# Tuning a minibinder against a Thoeris anti-defense 2-like protein

The target is a protein containing a Thoeris anti-defense 2-like domain. Its binding site combines largely hydrophobic helical surfaces with a few strand residues and loops that carry charged and polar side chains.

Target sequence: MKFEEALKAMKAGSKAKLPSWGGYWYWSPEKETIIMHTKDGQELDIRETQSVVYTLQNILSDEWIIADEVNCPQLGGEATFSFGEAIKYLKRGSKVARKGWNGKKQYIQLATGISYKAADGEVVNCEHNAIGNMAVAFVGTSGVQMGWLASQADMLAEDWIFAEE

The binder is a 79-residue miniprotein that meets this site with two helices.

Starting binder sequence: DDEDDEPSDVHFDDPVAGRNYRRMRRQLRRALREILRENPGGSEEKAREMRAAAAWLLEMYRQSLEARLAARDAALANQ

Modelled complex:
């Protein structure tokens, strides 16, 4: 998109970037300006740019995109949260993980509408709307554990992330 | 380069703010000339876009200077 469209999106709360960037630009409603968030985590006011030529060249680009966790490593790699937030995201349908859970392959997810096959071959469905038909499922490399058991360490952790698919 | 002091309807009573504004305006004009020199086959539409982008950035800077002066005046009024 052109910068004018990117600026409108930033004023609406989005982050915008050029495809090659490790960082992004966003709008500060308080300061009424663009803040340049660099790949190194610095926040610089566009009005105080050290390189006017480079800044103008960026504004003149037509390759602007909305920054997200996929195209911007900083948004994906630095978005850690508490267990309380992790549970909130689970209830919204997200997959979440501890940062150290073998990276991309282990996560928890809220399971709803659970059905199971009894040992005698009978299929039991959750169509009866029982309150107990939800569980936190742990998805690992060897399968799914229905009814994940959070440790004290898991509940106190602040290194929760969104799991990649 | 002799056109650095073109007439402008922008005025600051504060002489430091006035010098800072003119310095930024010169930097922007110099940057526009450099970009145009590096892209000699550019269209008139592209040149217009470049001037509009520079004007936008200069206006953002002007507003920053006004905000800084307003904050200083507010701080002095509290003494």
């Amino acid at each position: 998109m052109k910068f004018e469209e990117a600026l409108k999106a930033m004023k609406a709360g989005s982050k915008a970037k050029l495809p090659s960037w490790g960082g992004y630009w966003y709008w500060s409603p308080e300061k009424e300006t663009i803040i340049m968030h660099t790949k190194d985590g610095q926040e610089l006011d566009i009005r105080e740019t050290q390189s006017v030529v480079y800044t103008l060249q960026n504004i003149l680009s037509d390759e602007w995109i909305i920054a997200d966790e996929v195209n911007c490593p900083q948004l994906g790699g630095e978005a850690t949260f508490s267990f309380g937030e992790a549970i909130k995201y689970l209830k919204r349908g997200s997959k979440v993980a501890r940062k150290g859970w073998n990276g991309k392959k282990q996560y928890i997810q809220l399971a709803t509408g659970i059905s199971y096959k009894a040992a005698d071959g009978e299929v039991v469905n959750c169509e009866h709307n029982a309150i107990g038909n939800m569980a936190v499922a742990f998805v690992g490399t060897s399968g799914v554990q229905m009814g994940w058991l959070a440790s004290q360490a898991d509940m106190l952790a602040e290194d929760w992330i969104f799991a990649e698919e | 380069d002799d056109e650095d002091d073109e007439p402008s309807d922008v005025h600051f009573d504060d002489p430091v703010a006035g010098r800072n504004y003119r310095r930024m305006r010169r930097q922007l004009r110099r940057a526009l000339r450099e970009i145009l020199r590096e892209n000699p086959g550019g269209s008139e539409e592209k040149a217009r876009e470049m001037r509009a982008a520079a004007a936008w950035l200069l206006e953002m800077y002007r507003q920053s200077l006004e905000a800084r002066l307003a904050a200083r005046d507010a701080a002095l009024a509290n003494q």

All structures and binding effects here are computed estimates that only experiments could confirm. Each mutant is built from, and compared with, the best design so far, called the working design.

## Helix 2 beside the target's strands

The first mutant carries M60E, which loosens the predicted grip on the target. The binder's Met60 rests against target Thr33 and Arg47, whereas the glutamate mutant cannot be placed reliably. A charged group is probably a poor substitute for methionine's flexible, nonpolar chain here, and Met60 stays.

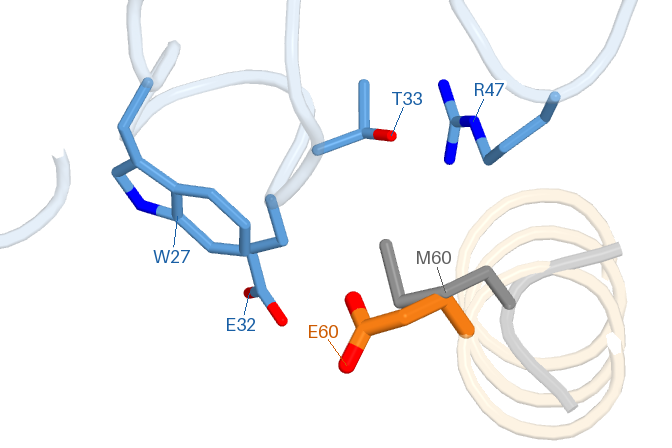
M60E, with the old side chain in gray, the new one in orange, and target Trp27, Glu32, Thr33 and Arg47 in blue. Throughout, dashed lines are the polar contacts of just the one model drawn; the text counts only contacts that most of the models share.

## Helix 1 and the N-terminal loop

The Q27R mutant is predicted to bind more tightly than the working design. On binder helix 1, Gln27 lies against target Val52. Arginine keeps that contact and adds a hydrogen bond to the backbone of target Thr49, plausibly because its longer side chain brings a donor within reach of that loop. Q27R is carried forward.

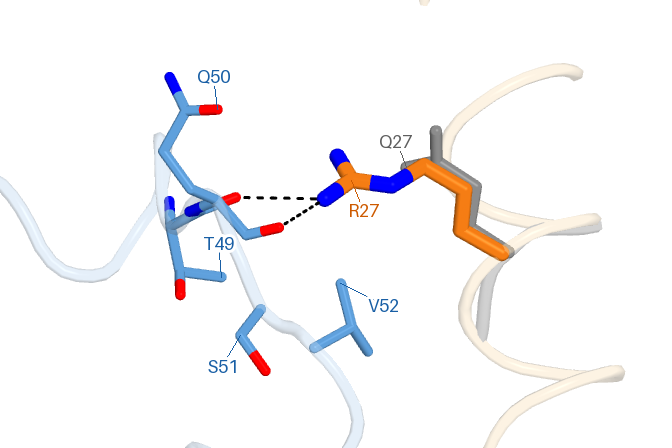
Q27R beside target Thr49, Gln50, Ser51 and Val52.

With D5E, computed binding is much like that of the working design. Position 5 lies in the binder's N-terminal loop, where neither aspartate nor the longer glutamate makes lasting contact with the target. Asp5 is retained.

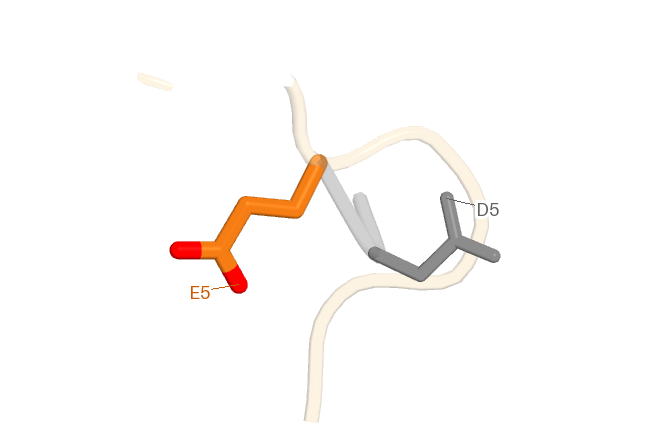
D5E, with no target residue near enough to draw.

When R27Y is modeled, the complex is strongly destabilized. The binder's Arg27 engages target Val52 and the Thr49 backbone, but tyrosine leaves the binding arrangement uncertain. Its broad, rigid ring may not fit where a flexible chain does, so Arg27 stays.

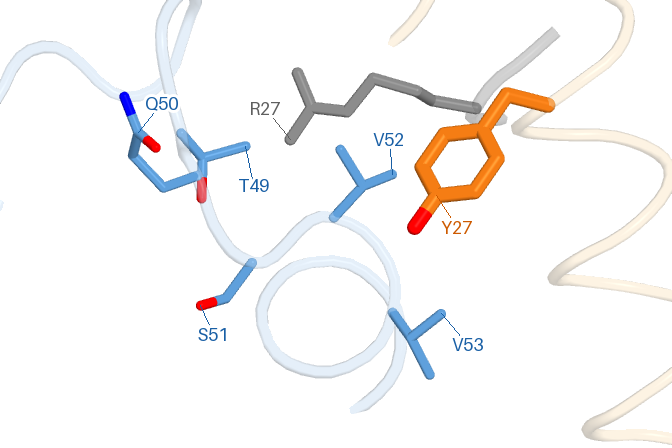
R27Y with target Thr49, Gln50, Ser51, Val52 and Val53.

## Nonpolar and charged contacts along helix 2

Should W56Y be adopted, the target is expected to be held far more weakly. The binder's Trp56 nestles among target Phe3, Leu7, Ile34 and Ile59, while the tyrosine mutant yields no dependable model of the complex. A smaller ring tipped with a hydroxyl probably covers this hydrophobic cluster less well. Trp56 is kept.

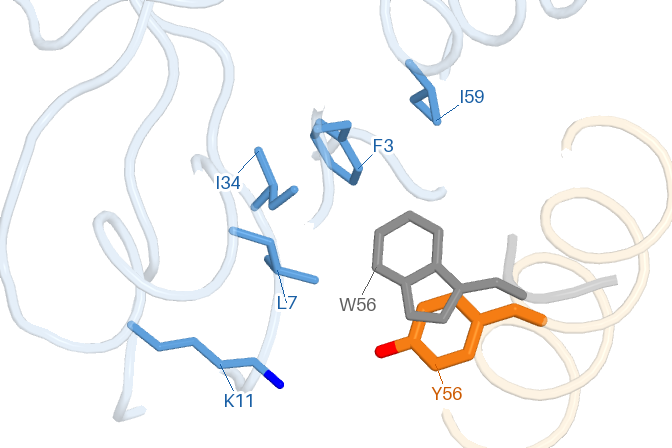
W56Y, with the mutant laid onto the earlier design's pose, near target Phe3, Leu7, Lys11, Ile34 and Ile59.

Introducing S64L raises predicted binding. The binder's Ser64 touches target Arg47, and leucine reaches both Arg47 and Glu48. Charged residues have hydrocarbon stems beneath their polar tips, which may be why a larger nonpolar side chain suits this target loop. S64L joins the working design.

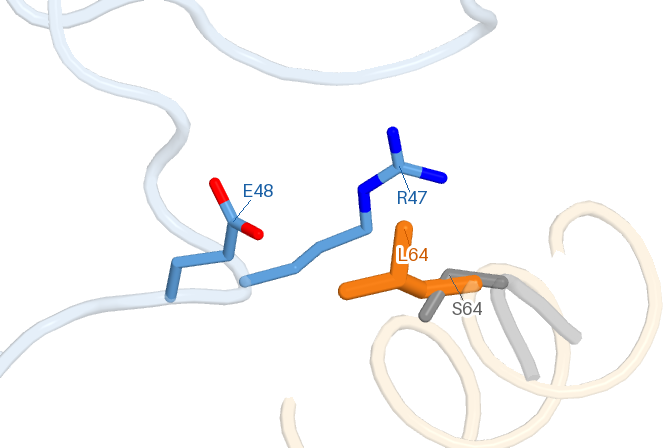
S64L next to target Arg47 and Glu48.

The next edit, E49Q, greatly loosens the modeled grip. The binder's Glu49 forms a salt bridge with target Lys2. Glutamine, similar in size but neutral, finds no steady partner, and binder Ala53 also loses its contact with target Leu60. The charge pair may therefore help seat this stretch of helix 2, and Glu49 remains.

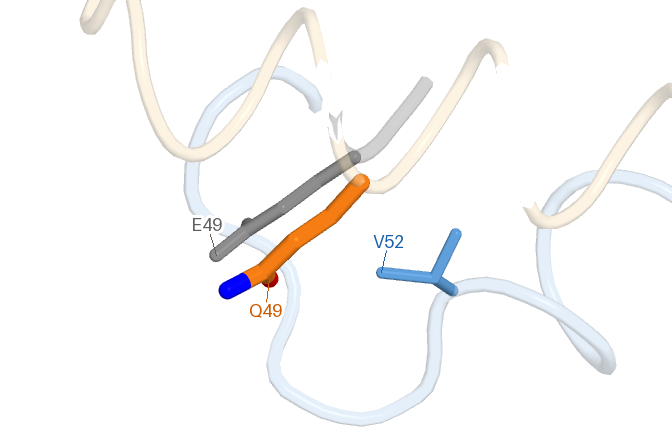
E49Q, with the old binder laid onto the new pose and target Val52 drawn.

The W56V mutant is predicted to bind far less tightly than the working design. With valine replacing the ring that spans target Phe3, Leu7, Ile34 and Ile59, the binder has no well-defined placement. Taken with the tyrosine result, this suggests that the cluster needs tryptophan's large surface, beyond simply an aromatic or nonpolar residue. The edit is dropped.

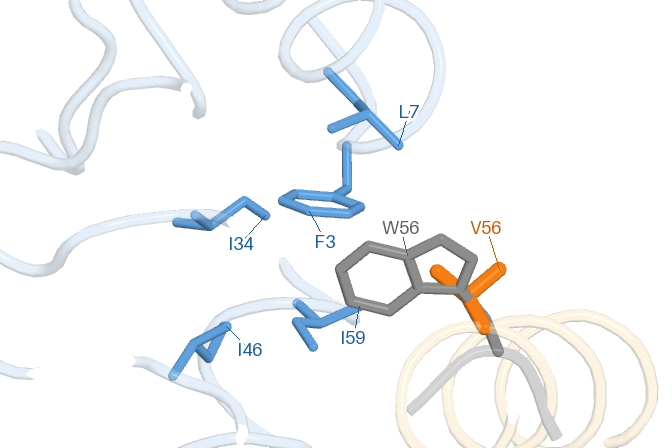
W56V among target Phe3, Leu7, Ile34, Ile46 and Ile59.

## Helix 1 against the target's paired valines

For R27N, computed binding is about the same as for the working design. In the current model, binder Arg27 leans on target Val52 without its earlier backbone hydrogen bond, and asparagine only grazes Val52. That bond may thus be dispensable, and the contacts do not explain why asparagine matches arginine when glutamine falls short. Arg27 is retained.

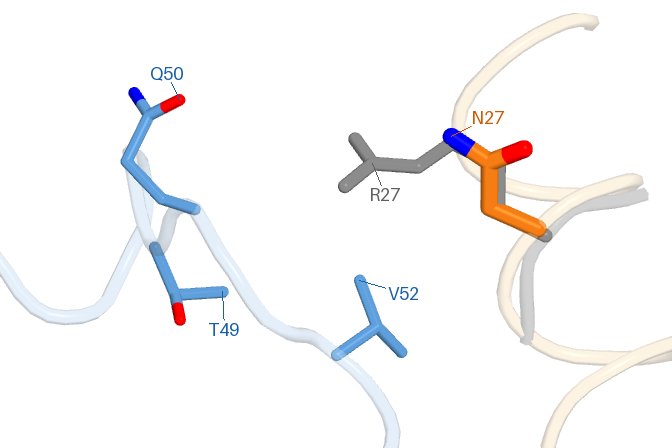
R27N near target Thr49, Gln50 and Val52.

Modeling A31Y gives a much less stable complex. The binder's Ala31 sits against target Val53. Tyrosine reaches Val53, Leu56 and Gln57 and hydrogen-bonds to Gln57, while binder Met24 and Leu57 gain contacts with target Val52 and Thr55, respectively. However, binder Leu28 parts from target Leu56, and binder Ile35 from target Gln57. The ring seems to shift how the helix sits, a reminder that new contacts need not mean a better fit. Ala31 stays.

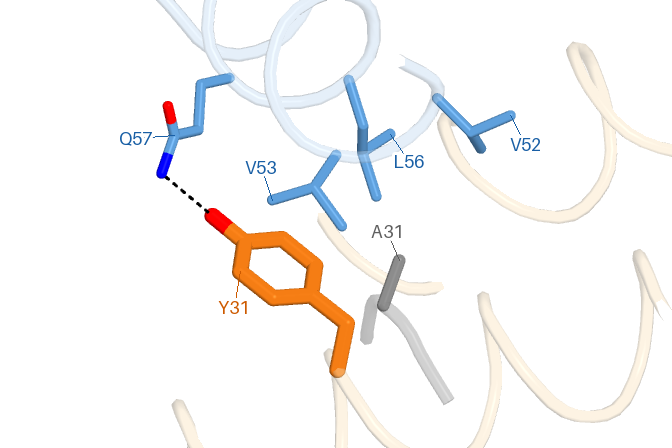
A31Y with target Val52, Val53, Leu56 and Gln57.

If A31V is adopted instead, the predicted hold is far weaker. Alanine's contact with target Val53 gives way to a complex that cannot be modeled with confidence. Valine is bulkier and less suited to helices, and the two mutants together suggest that there is room for little more than a methyl group. Alanine is again kept.

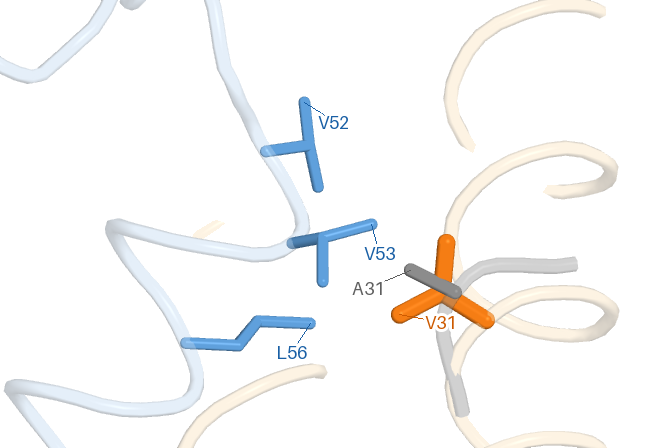
A31V facing target Val52, Val53 and Leu56.

## Helix 2 across the target's loop, helix and strands

Introducing Q63V leaves predicted binding essentially intact. The binder's Gln63 has no persistent target contact, and valine merely brushes target Arg47. The position appears peripheral, and Gln63 remains.

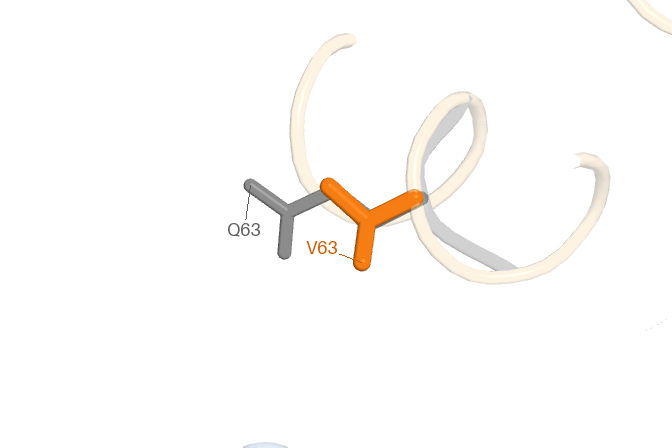
Q63V, with no target residue within drawing range.

Altering the binder by M50L tightens its computed grip. Binder Met50 lies against target Leu60, whereas leucine settles against target Leu56. Nearby, binder Ala53 trades target Leu60 for Ile59, and binder Leu57 picks up target Ile46. The branched, less flexible leucine may seat the helix better on this nonpolar surface, enough to offset a new close approach between the positive charges of binder Lys46 and target Lys2. M50L is carried forward.

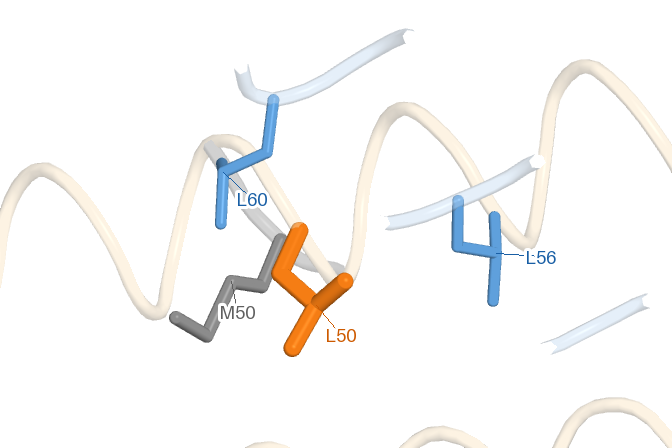
M50L alongside target Leu56 and Leu60.

The M60Y mutant is expected to bind far less tightly than the working design. Binder Met60 now fits against target Trp27, Thr33 and Arg47, but tyrosine gives no trustworthy bound structure. Methionine can bend to follow an uneven surface, which a ring probably cannot do here. The edit is set aside.

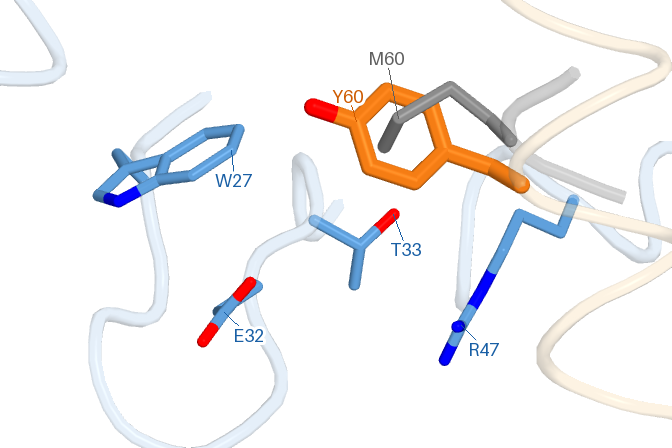
M60Y near target Trp27, Glu32, Thr33 and Arg47.

As for M60E, repeated on the current working design, predicted binding is again looser. This time the model places glutamate against target Arg47, without methionine's contacts to target Trp27 and Thr33. No salt bridge appears despite the opposite charges, so the edit seems to give up packing for little return. Met60 is retained.

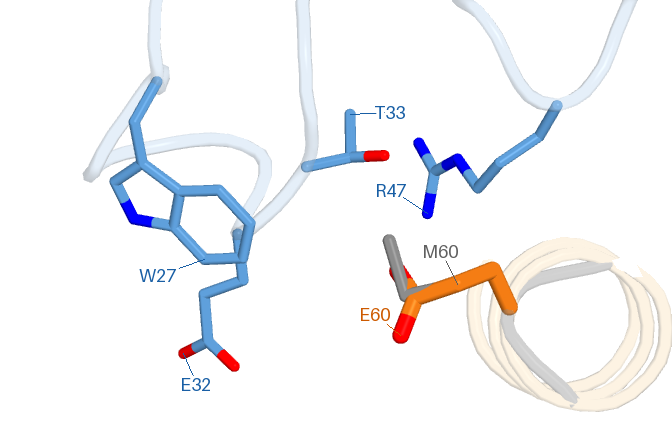
M60E with target Trp27, Glu32, Thr33 and Arg47.

When M60W is modeled, the complex is greatly destabilized. Methionine's fit against target Trp27, Thr33 and Arg47 is replaced by an uncertain binding geometry. Both aromatic edits fare very poorly, which suggests that this spot limits bulk as well as charge. The working design keeps Met60.

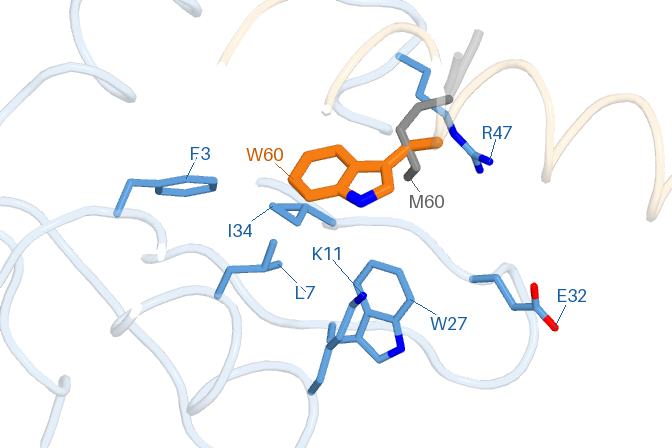
M60W amid target Phe3, Leu7, Lys11, Trp27, Glu32, Ile34 and Arg47.

## Helix 1 and the loop between the helices

Should L28D and G42M be adopted together, the target is predicted to be held more tightly. On binder helix 1, Leu28 presses against target Val52 and Leu56, which aspartate only skims. In the binder's connecting loop, Gly42 has no stable contact, while methionine lightly touches target Leu60. Elsewhere, binder Met24 gains contact with target Val52, and binder Trp56 with target Ile46.

These contacts do not clearly explain the gain, since trading a packed leucine for a charge would usually be costly. Neither edit is tested alone, so neither can take the credit. Both are carried forward.

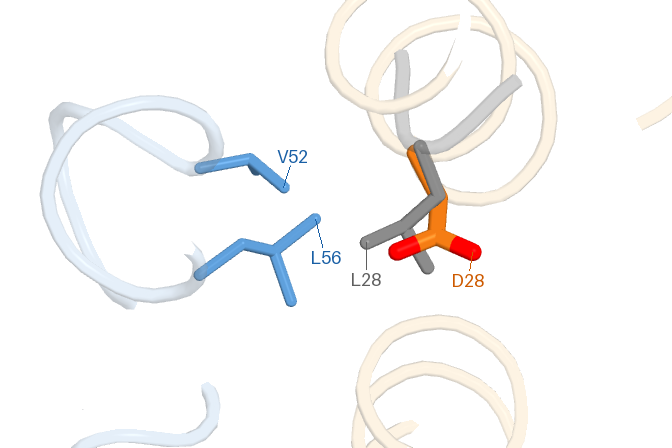
L28D beside target Val52 and Leu56.

## The interface as a whole

The best design overall carries Q27R, L28D, G42M, M50L and S64L, and is predicted to bind far better than the starting design.

Final binder sequence: DDEDDEPSDVHFDDPVAGRNYRRMRRRDRRALREILRENPGMSEEKARELRAAAAWLLEMYRQLLEARLAARDAALANQ

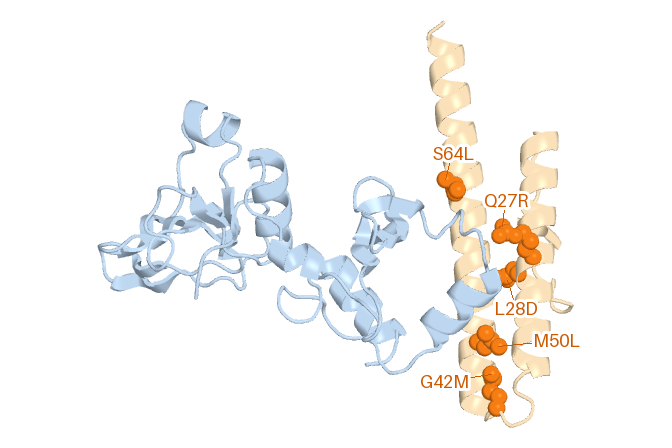
The whole final complex, with the target in pale blue, the binder in pale orange and side chains that differ from the start as orange spheres.

On binder helix 2, the predictions favor nonpolar side chains matched in shape to each patch. That means a large tryptophan at 56 for target Phe3, Leu7, Ile34, Ile46 and Ile59, and a flexible methionine at 60 for target Trp27, Thr33 and Arg47. Leucine is favored at 50, against target Leu56 and Leu60, and at 64, against target Arg47 and Glu48. A negative charge is favored at 49, opposite target Lys2. The final model also has salt bridges from binder Lys46 to target Asp62 and from binder Arg68 to target Glu48, though no mutant tests them.

On binder helix 1, the predictions favor a small alanine at 31 against target Val52 and Val53, flanked by packing from Met24 and Ile35. Arginine suits position 27, with asparagine about as good, while Asp28 and the loop's Met42 are supported only as a pair.

The models argue against shrinking Trp56, enlarging Ala31, neutralizing Glu49, placing tyrosine at 27, or putting glutamate or a large aromatic ring at 60.